# Fitting a minibinder to the methyltransferase RsmD

A tyrosine projects from a strand of RsmD, the bacterial enzyme that methylates guanine 966 of 16S rRNA. Together with a second tyrosine and a neighboring helix, it forms the site where a 68-residue minibinder rests its second and third helices.

Target sequence: MRIVGGALKGRRFPAPKGRDTRPTSDRVREALASALEARGAIARARVLDGFAGTGALGFEALSRGAESAVLVDTDPKVRRGLEASAAALELSARVTVRRDDMFGAKIDGVLDLGPFHLVFLDPPYARVPDLGPLLAALVPALAEDALVVVERDRRDALPEHPLRAVTSYRYGDTAVDLLSRA

Starting binder: SERERRLKKYYIKEFRPILAEAEKDPANSEDVKFISYAISIVRYGDSDEAAEAVRLMDEFVADKRRQQ

A model of the two together, with the target as the first chain:
Amino acid sequence: MRIVGGALKGRRFPAPKGRDTRPTSDRVREALASALEARGAIARARVLDGFAGTGALGFEALSRGAESAVLVDTDPKVRRGLEASAAALELSARVTVRRDDMFGAKIDGVLDLGPFHLVFLDPPYARVPDLGPLLAALVPALAEDALVVVERDRRDALPEHPLRAVTSYRYGDTAVDLLSRA
Amino acid sequence: SERERRLKKYYIKEFRPILAEAEKDPANSEDVKFISYAISIVRYGDSDEAAEAVRLMDEFVADKRRQQ
């Protein structure tokens, strides 16, 4: 995988096998990151990626001037990959890797690392209906100008949540919702 | 604004044939994802986001022409 913009443009980092079904191709990631950058959502942002996977969006944000990134994944192999990638990109000082289950009741340890300005939520598509409690719990951990970016199957609606819908982008079977504080 | 709406319509109309051409070949699946996403950003994003999506589409088209 490759950083596509910012100070680290062209730098490579490891990608675990079996990530091909995500909308994380270089051009798609570039389009999302460029759109968020144009909104002013990236510069100096404290980033949270609640389902980090390869960490591509968090690393891209750091390359484009984000202050820090908290990358959460329950899979220890994924977390080892995140730490290896952060080291390869020379970003370890700005990256915190967490093991928390974002669907669980005990996520205060993650939330206390806020306030966050930019939050990525790309859960397993089957778990999108379960995001309501997480979206509600995020509110006090969000900066006033924060954006929450949720990736989902475009046929599935988000559950009831207290955030404000800003817009939604679609491509193929995927929707990407941008949400803000109310 | 009315000007912003006219520009969005213009670029979406310009980009739709590019999407349709890419859709003819399953090997273009990544290109189709990108073009679809760029069109979506032009349609639903603010003016700054739309301008970036247009710039990225122009680069994509230029890259494809150089490969031909």

The structures here are computed, and each change in binding is a prediction of how well the modelled interface fits, with nothing measured. Every variant adds one mutation to the baseline, meaning the best design so far.

## 1. What does aspartate do in place of Ser40?

The binder's Ser40, in helix 2, lies against target Tyr169 and Arg170 and hydrogen-bonds to the Arg170 backbone. With aspartate, predicted affinity decreases sharply, so serine stays.

No reliable bound arrangement emerges, leaving no contacts to inspect. A plausible cause is that aspartate cannot donate a hydrogen bond as serine can, and would press a charge against the strand.

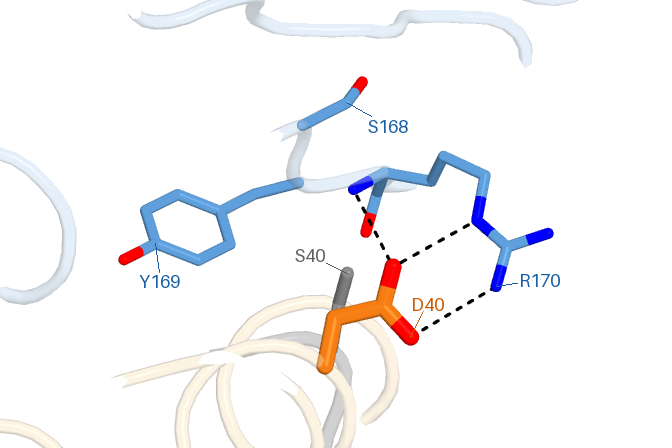
Aspartate (orange) in place of the binder's Ser40 (gray), with target Ser168, Tyr169 and Arg170 in blue. Dashes in these pictures mark polar contacts in a single prediction; the discussion ignores those that don't recur across predictions.

## 2. How does phenylalanine fare in place of Leu56?

Leu56, on binder helix 3, rests on Glu30 and Ala31 of the target helix. The phenylalanine variant is expected to be a much weaker binder and is set aside.

Its placement on the target is too uncertain to interpret. The rigid ring may need more room than the space between these helices allows.

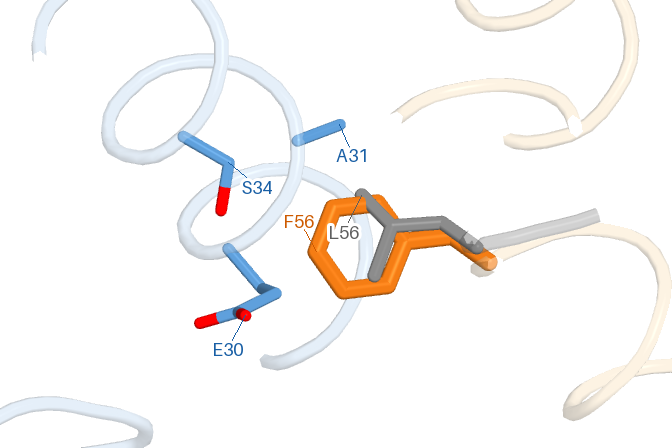
Phenylalanine in place of Leu56, with target Glu30, Ala31 and Ser34.

## 3. What happens with glutamate in place of Ser36?

In binder helix 2, Ser36 touches target Tyr171. Predicted affinity is far higher with glutamate, and this variant becomes the baseline.

Glu36 keeps the tyrosine contact and hydrogen-bonds to the backbone of target Gly172. Elsewhere, binder Phe34 gains contact with target Ala31, while binder Glu30 loses its hydrogen bond to target Ser25. The longer side chain probably helps by bringing an acceptor within reach of the target backbone.

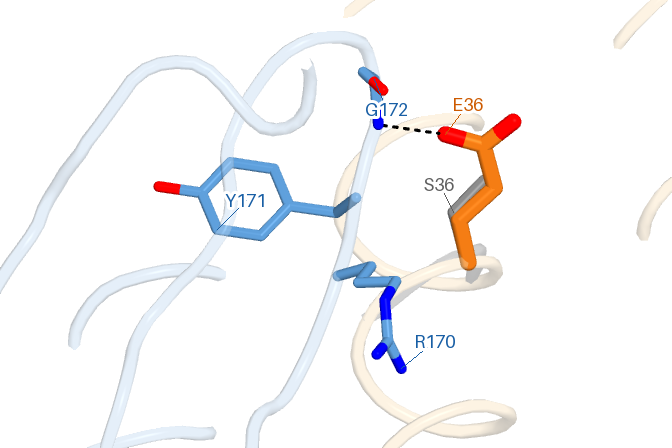
Glutamate in place of Ser36, with target Arg170, Tyr171 and Gly172.

## 4. What about alanine in place of Glu52?

The binder's Glu52 sits in helix 3 against target Ser34. The mutation is computed to be favorable, so Ala52 joins Glu36 in the baseline.

Alanine still touches Ser34, and the contacts alone do not explain the gain. It may help by favoring a helix, or by removing a charge that has no salt-bridge partner on the target.

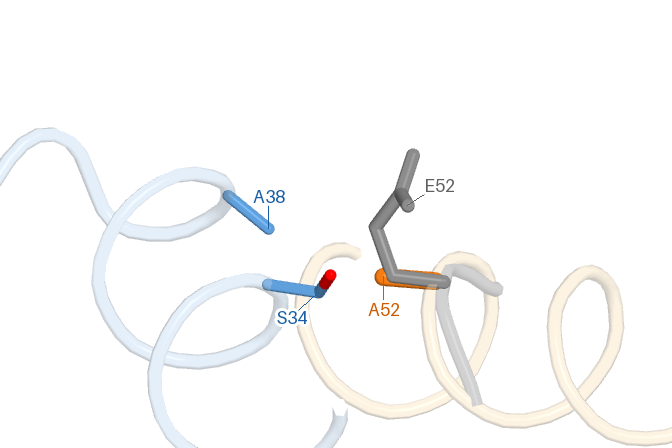
Alanine in place of Glu52, with target Ser34 and Ala38.

## 5. How does tyrosine perform in place of Phe60?

Phe60, in binder helix 3, lies against target Arg27. Tyrosine leaves predicted affinity about where it was, and the baseline keeps phenylalanine.

The new ring meets the same arginine. Either aromatic side chain can offer it a flat face, and the added hydroxyl appears to contribute little.

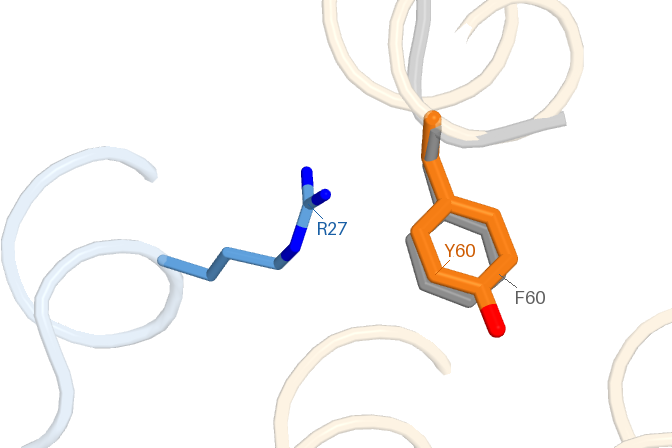
Tyrosine in place of Phe60, with target Arg27.

## 6. What comes of isoleucine in place of Lys33?

From helix 2, the binder's Lys33 leans on target Tyr171. The modelled interface deteriorates greatly with isoleucine, so lysine remains.

Isoleucine touches both Tyr171 and Val28 of the target, while binder Tyr44 loses contact with target Tyr169. An added hydrophobic contact is therefore no guarantee of improvement. This position may suit a flexible chain with a polar tip better than a branched, nonpolar one.

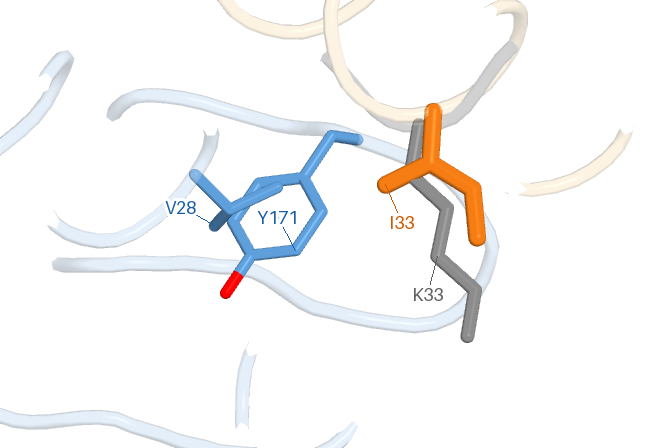
Isoleucine in place of Lys33, with target Val28 and Tyr171.

## 7. What does serine do in place of Gly45?

Gly45, in the loop between binder helices 2 and 3, only grazes target Tyr169. Predicted affinity is lower with serine, and the mutation is dropped.

Ser45 makes fuller contact with Tyr169, but the binder's Tyr44 loses its own contact with that ring. A side chain here may displace its neighbor or strain a turn that glycine makes easily.

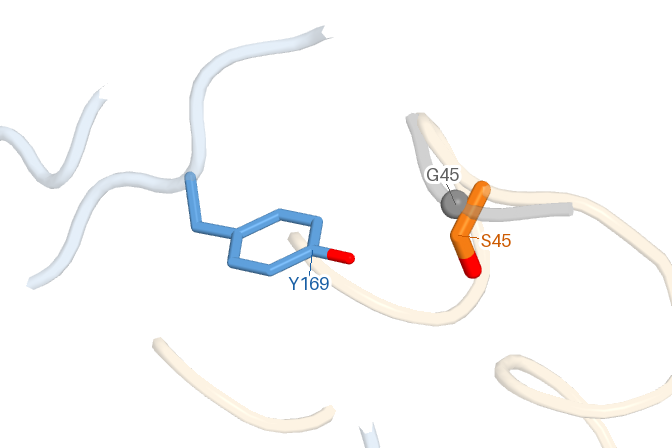
Serine in place of Gly45, with target Tyr169.

## 8. How does isoleucine fare in place of Phe60?

This mutation swaps the binder ring lying on target Arg27 for an aliphatic side chain. It is computed to be strongly unfavorable, and Phe60 stays.

Isoleucine still reaches Arg27, though binder Leu56 comes away from target Ala31. Since tyrosine is tolerated here, the likely requirement is an aromatic face for the arginine's positive charge, which hydrophobicity alone cannot supply.

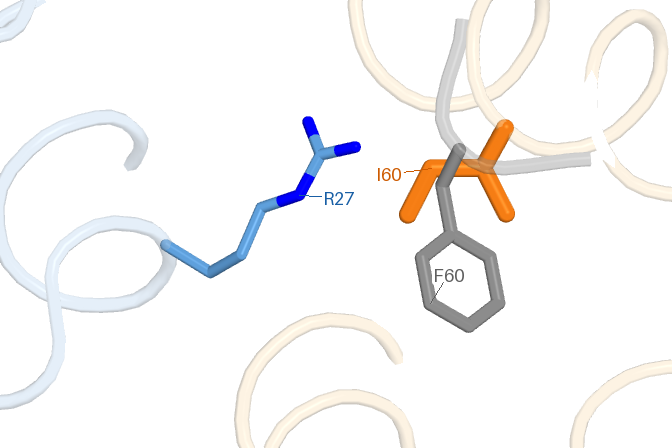
Isoleucine in place of Phe60, with target Arg27.

## 9. What happens with histidine in place of Tyr44?

At the end of binder helix 2, Tyr44 touches target Tyr169 and makes a backbone hydrogen bond to target Thr167. Predicted affinity is essentially unchanged with histidine, so the baseline stands.

Both interactions persist. A backbone bond needs no particular side chain, and the smaller ring seems sufficient for the packing.

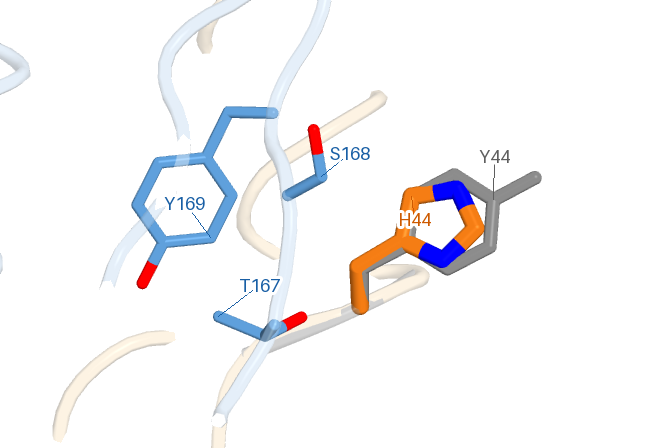
Histidine in place of Tyr44, with target Thr167, Ser168 and Tyr169.

## 10. What about leucine in place of Tyr37?

The binder's Tyr37 occupies the middle of the interface, reaching from helix 2 to target Val28, Ala31, Leu32, Tyr169 and Tyr171. With leucine, the modelled interface improves, and Leu37 is carried forward alongside Glu36 and Ala52.

Leucine gives up Leu32 but keeps the other partners. It may fit more comfortably between the target's helix and strand, with no hydroxyl to bury in a largely nonpolar groove.

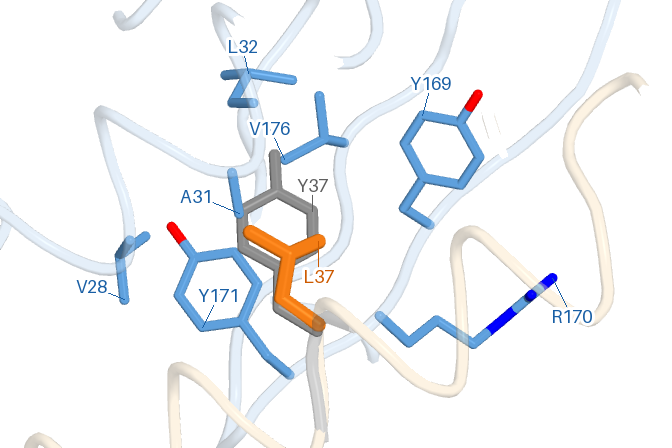
Leucine in place of Tyr37, with target residues including Val28, Ala31, Leu32, Tyr169 and Tyr171.

## 11. How does aspartate perform in place of Gly45?

The binder's loop glycine, which just brushes target Tyr169, now gives way to a charged residue. Predicted affinity decreases, and glycine is retained.

Asp45 forms a salt bridge with target Arg39 and both touches and hydrogen-bonds to Tyr169. However, binder Glu49 loses its hydrogen bond to Tyr169, binder Tyr44 leaves that ring, and contact with target Ala38 passes from binder Asp48 to Glu49. As with serine, disturbing the neighbors seems to cost more than the new contacts return.

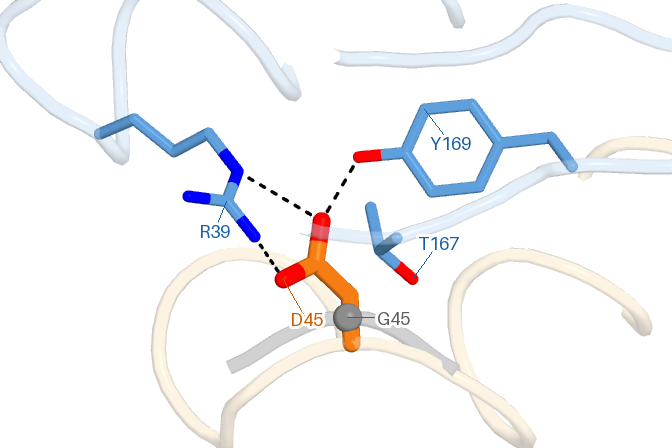
Aspartate in place of Gly45, with target Arg39, Thr167 and Tyr169.

## 12. What comes of tyrosine in place of the binder's Glu30?

In the current baseline, this helix 2 glutamate touches Ser25 in a target loop and once more hydrogen-bonds to it. The tyrosine variant is expected to be a far weaker binder and is not kept.

The ring lies against target Arg22 and Thr24 instead of Ser25. Losing the negative charge near the target's arginines may be costly, as may the added bulk.

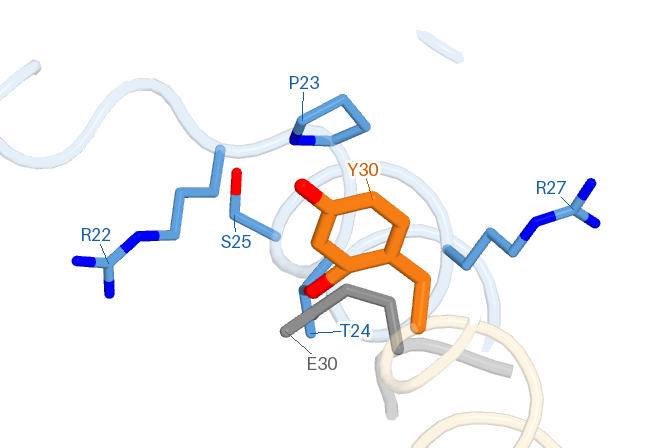
Tyrosine in place of binder Glu30, with target Arg22, Pro23, Thr24, Ser25 and Arg27.

## 13. What does aspartate do in place of the binder's Glu30?

Here the side chain that hydrogen-bonds to target Ser25 is shortened by one carbon. Predicted affinity holds roughly steady, and glutamate remains in the baseline.

Asp30 touches Ser25 without the hydrogen bond. That suggests the bond is dispensable, at least while the position stays acidic.

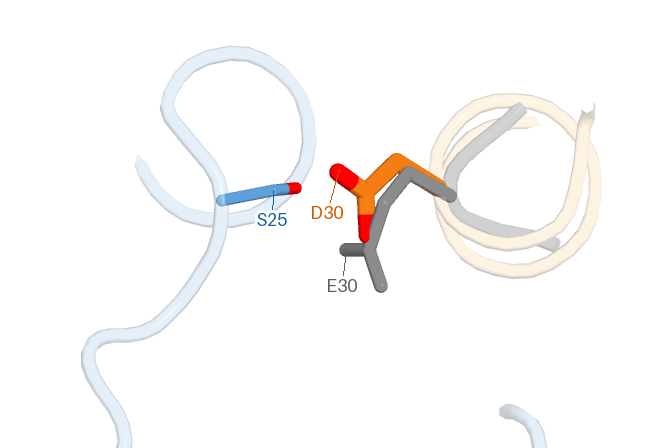
Aspartate in place of binder Glu30, with target Ser25.

## 14. How does glutamate fare in place of Lys33?

This mutation reverses the charge of a binder residue resting on target Tyr171. It is computed to be about neutral, so Lys33 stays.

Glu33 keeps the Tyr171 contact and adds a salt bridge with target Arg22, while binder Tyr44 picks up target Arg170. These bring no clear benefit. Given the isoleucine result, a flexible, polar side chain seems to matter more than the sign of its charge.

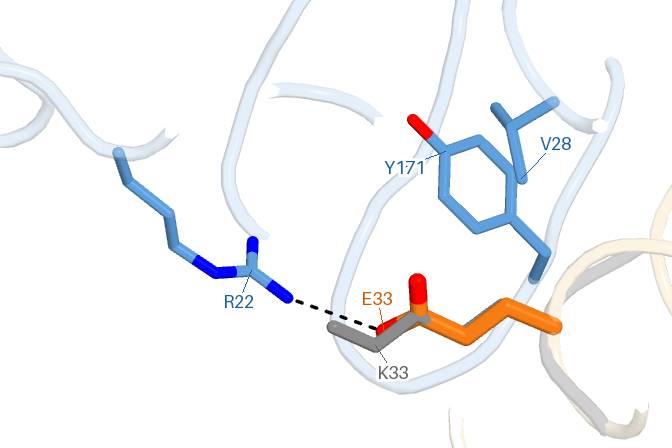
Glutamate in place of Lys33, with target Arg22, Val28 and Tyr171.

## 15. What happens with asparagine in place of Leu56?

The binder leucine lying on target Glu30 and Ala31 becomes a polar residue of similar length. Predicted affinity hardly moves, and the baseline is unchanged.

Asn56 only skims target Glu30, Ala31 and Ser34. Close packing here apparently adds little, which supports crowding as the trouble with phenylalanine.

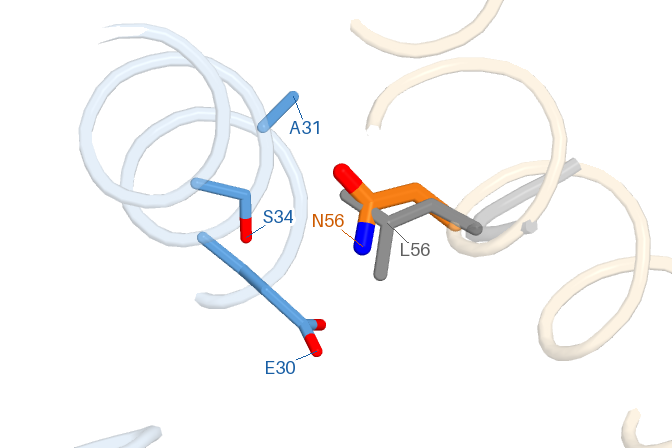
Asparagine in place of Leu56, with target Glu30, Ala31 and Ser34.

## 16. What about histidine in place of Tyr44, with Leu37 present?

The mutation from variant 9 returns on the newer baseline, where binder Tyr44 still contacts target Tyr169 and makes its backbone hydrogen bond to target Thr167. The modelled interface is again about as good as before, and tyrosine is kept.

His44 preserves both interactions, so this tolerance appears to hold with either residue at binder position 37.

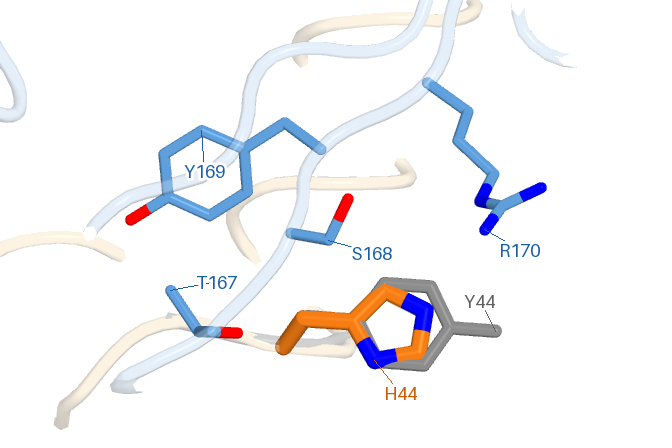
Histidine in place of Tyr44, with target Thr167, Ser168, Tyr169 and Arg170.

## 17. How does asparagine perform in place of the binder's Glu30?

A neutral amide replaces the acid that hydrogen-bonds to target Ser25. Predicted affinity is lower, so glutamate stays.

Asn30 touches Ser25 without bonding to it, and binder Ser40 loses its packing against target Arg170. Aspartate is nearly the same size and also lacks the bond, yet is tolerated. Negative charge is thus the likeliest thing this position contributes.

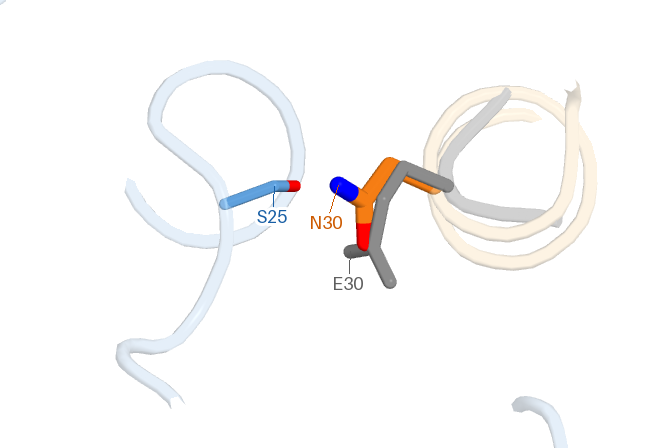
Asparagine in place of binder Glu30, with target Ser25.

## What RsmD wants from a binder

The best design is variant 10, with glutamate in place of Ser36, leucine in place of Tyr37 and alanine in place of Glu52. Its interface is modelled with confidence, and its predicted affinity is far higher than that of the starting binder.

Final binder: SERERRLKKYYIKEFRPILAEAEKDPANSEDVKFIELAISIVRYGDSDEAAAAVRLMDEFVADKRRQQ

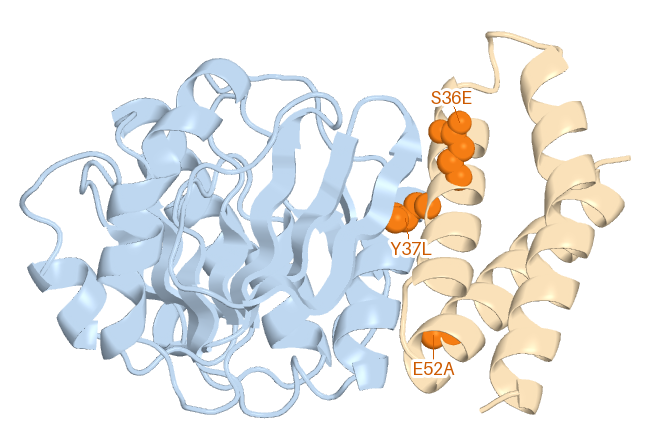
The final complex, with the target in pale blue, the binder in pale orange and the side chains that differ from the start as orange spheres.

The predictions favor a nonpolar center on binder helix 2, where Leu37 and Ile41 bridge target Ala31 and Tyr169, and where leucine does better than tyrosine at position 37. Alongside, binder Glu36, Ser40 and Tyr44 hydrogen-bond to the target strand at Gly172, Arg170 and Thr167. Position 36 benefits from glutamate, position 40 prefers serine to aspartate, and position 44 accepts tyrosine or histidine.

On binder helix 3, Glu49 pairs with target Arg39 and Tyr169, though no variant tests it. The predictions favor alanine at binder position 52 and an aromatic ring at 60, facing target Arg27. Elsewhere on the binder, they favor an acid at 30, a flexible residue of either charge at 33, and glycine at 45.

The choices computed to be most harmful are aspartate at 40, a bulky ring at 30 or 56, and isoleucine at 33 or 60. Asparagine at 30 is also unfavorable, as is serine or aspartate at 45, even though those loop residues add contacts of their own.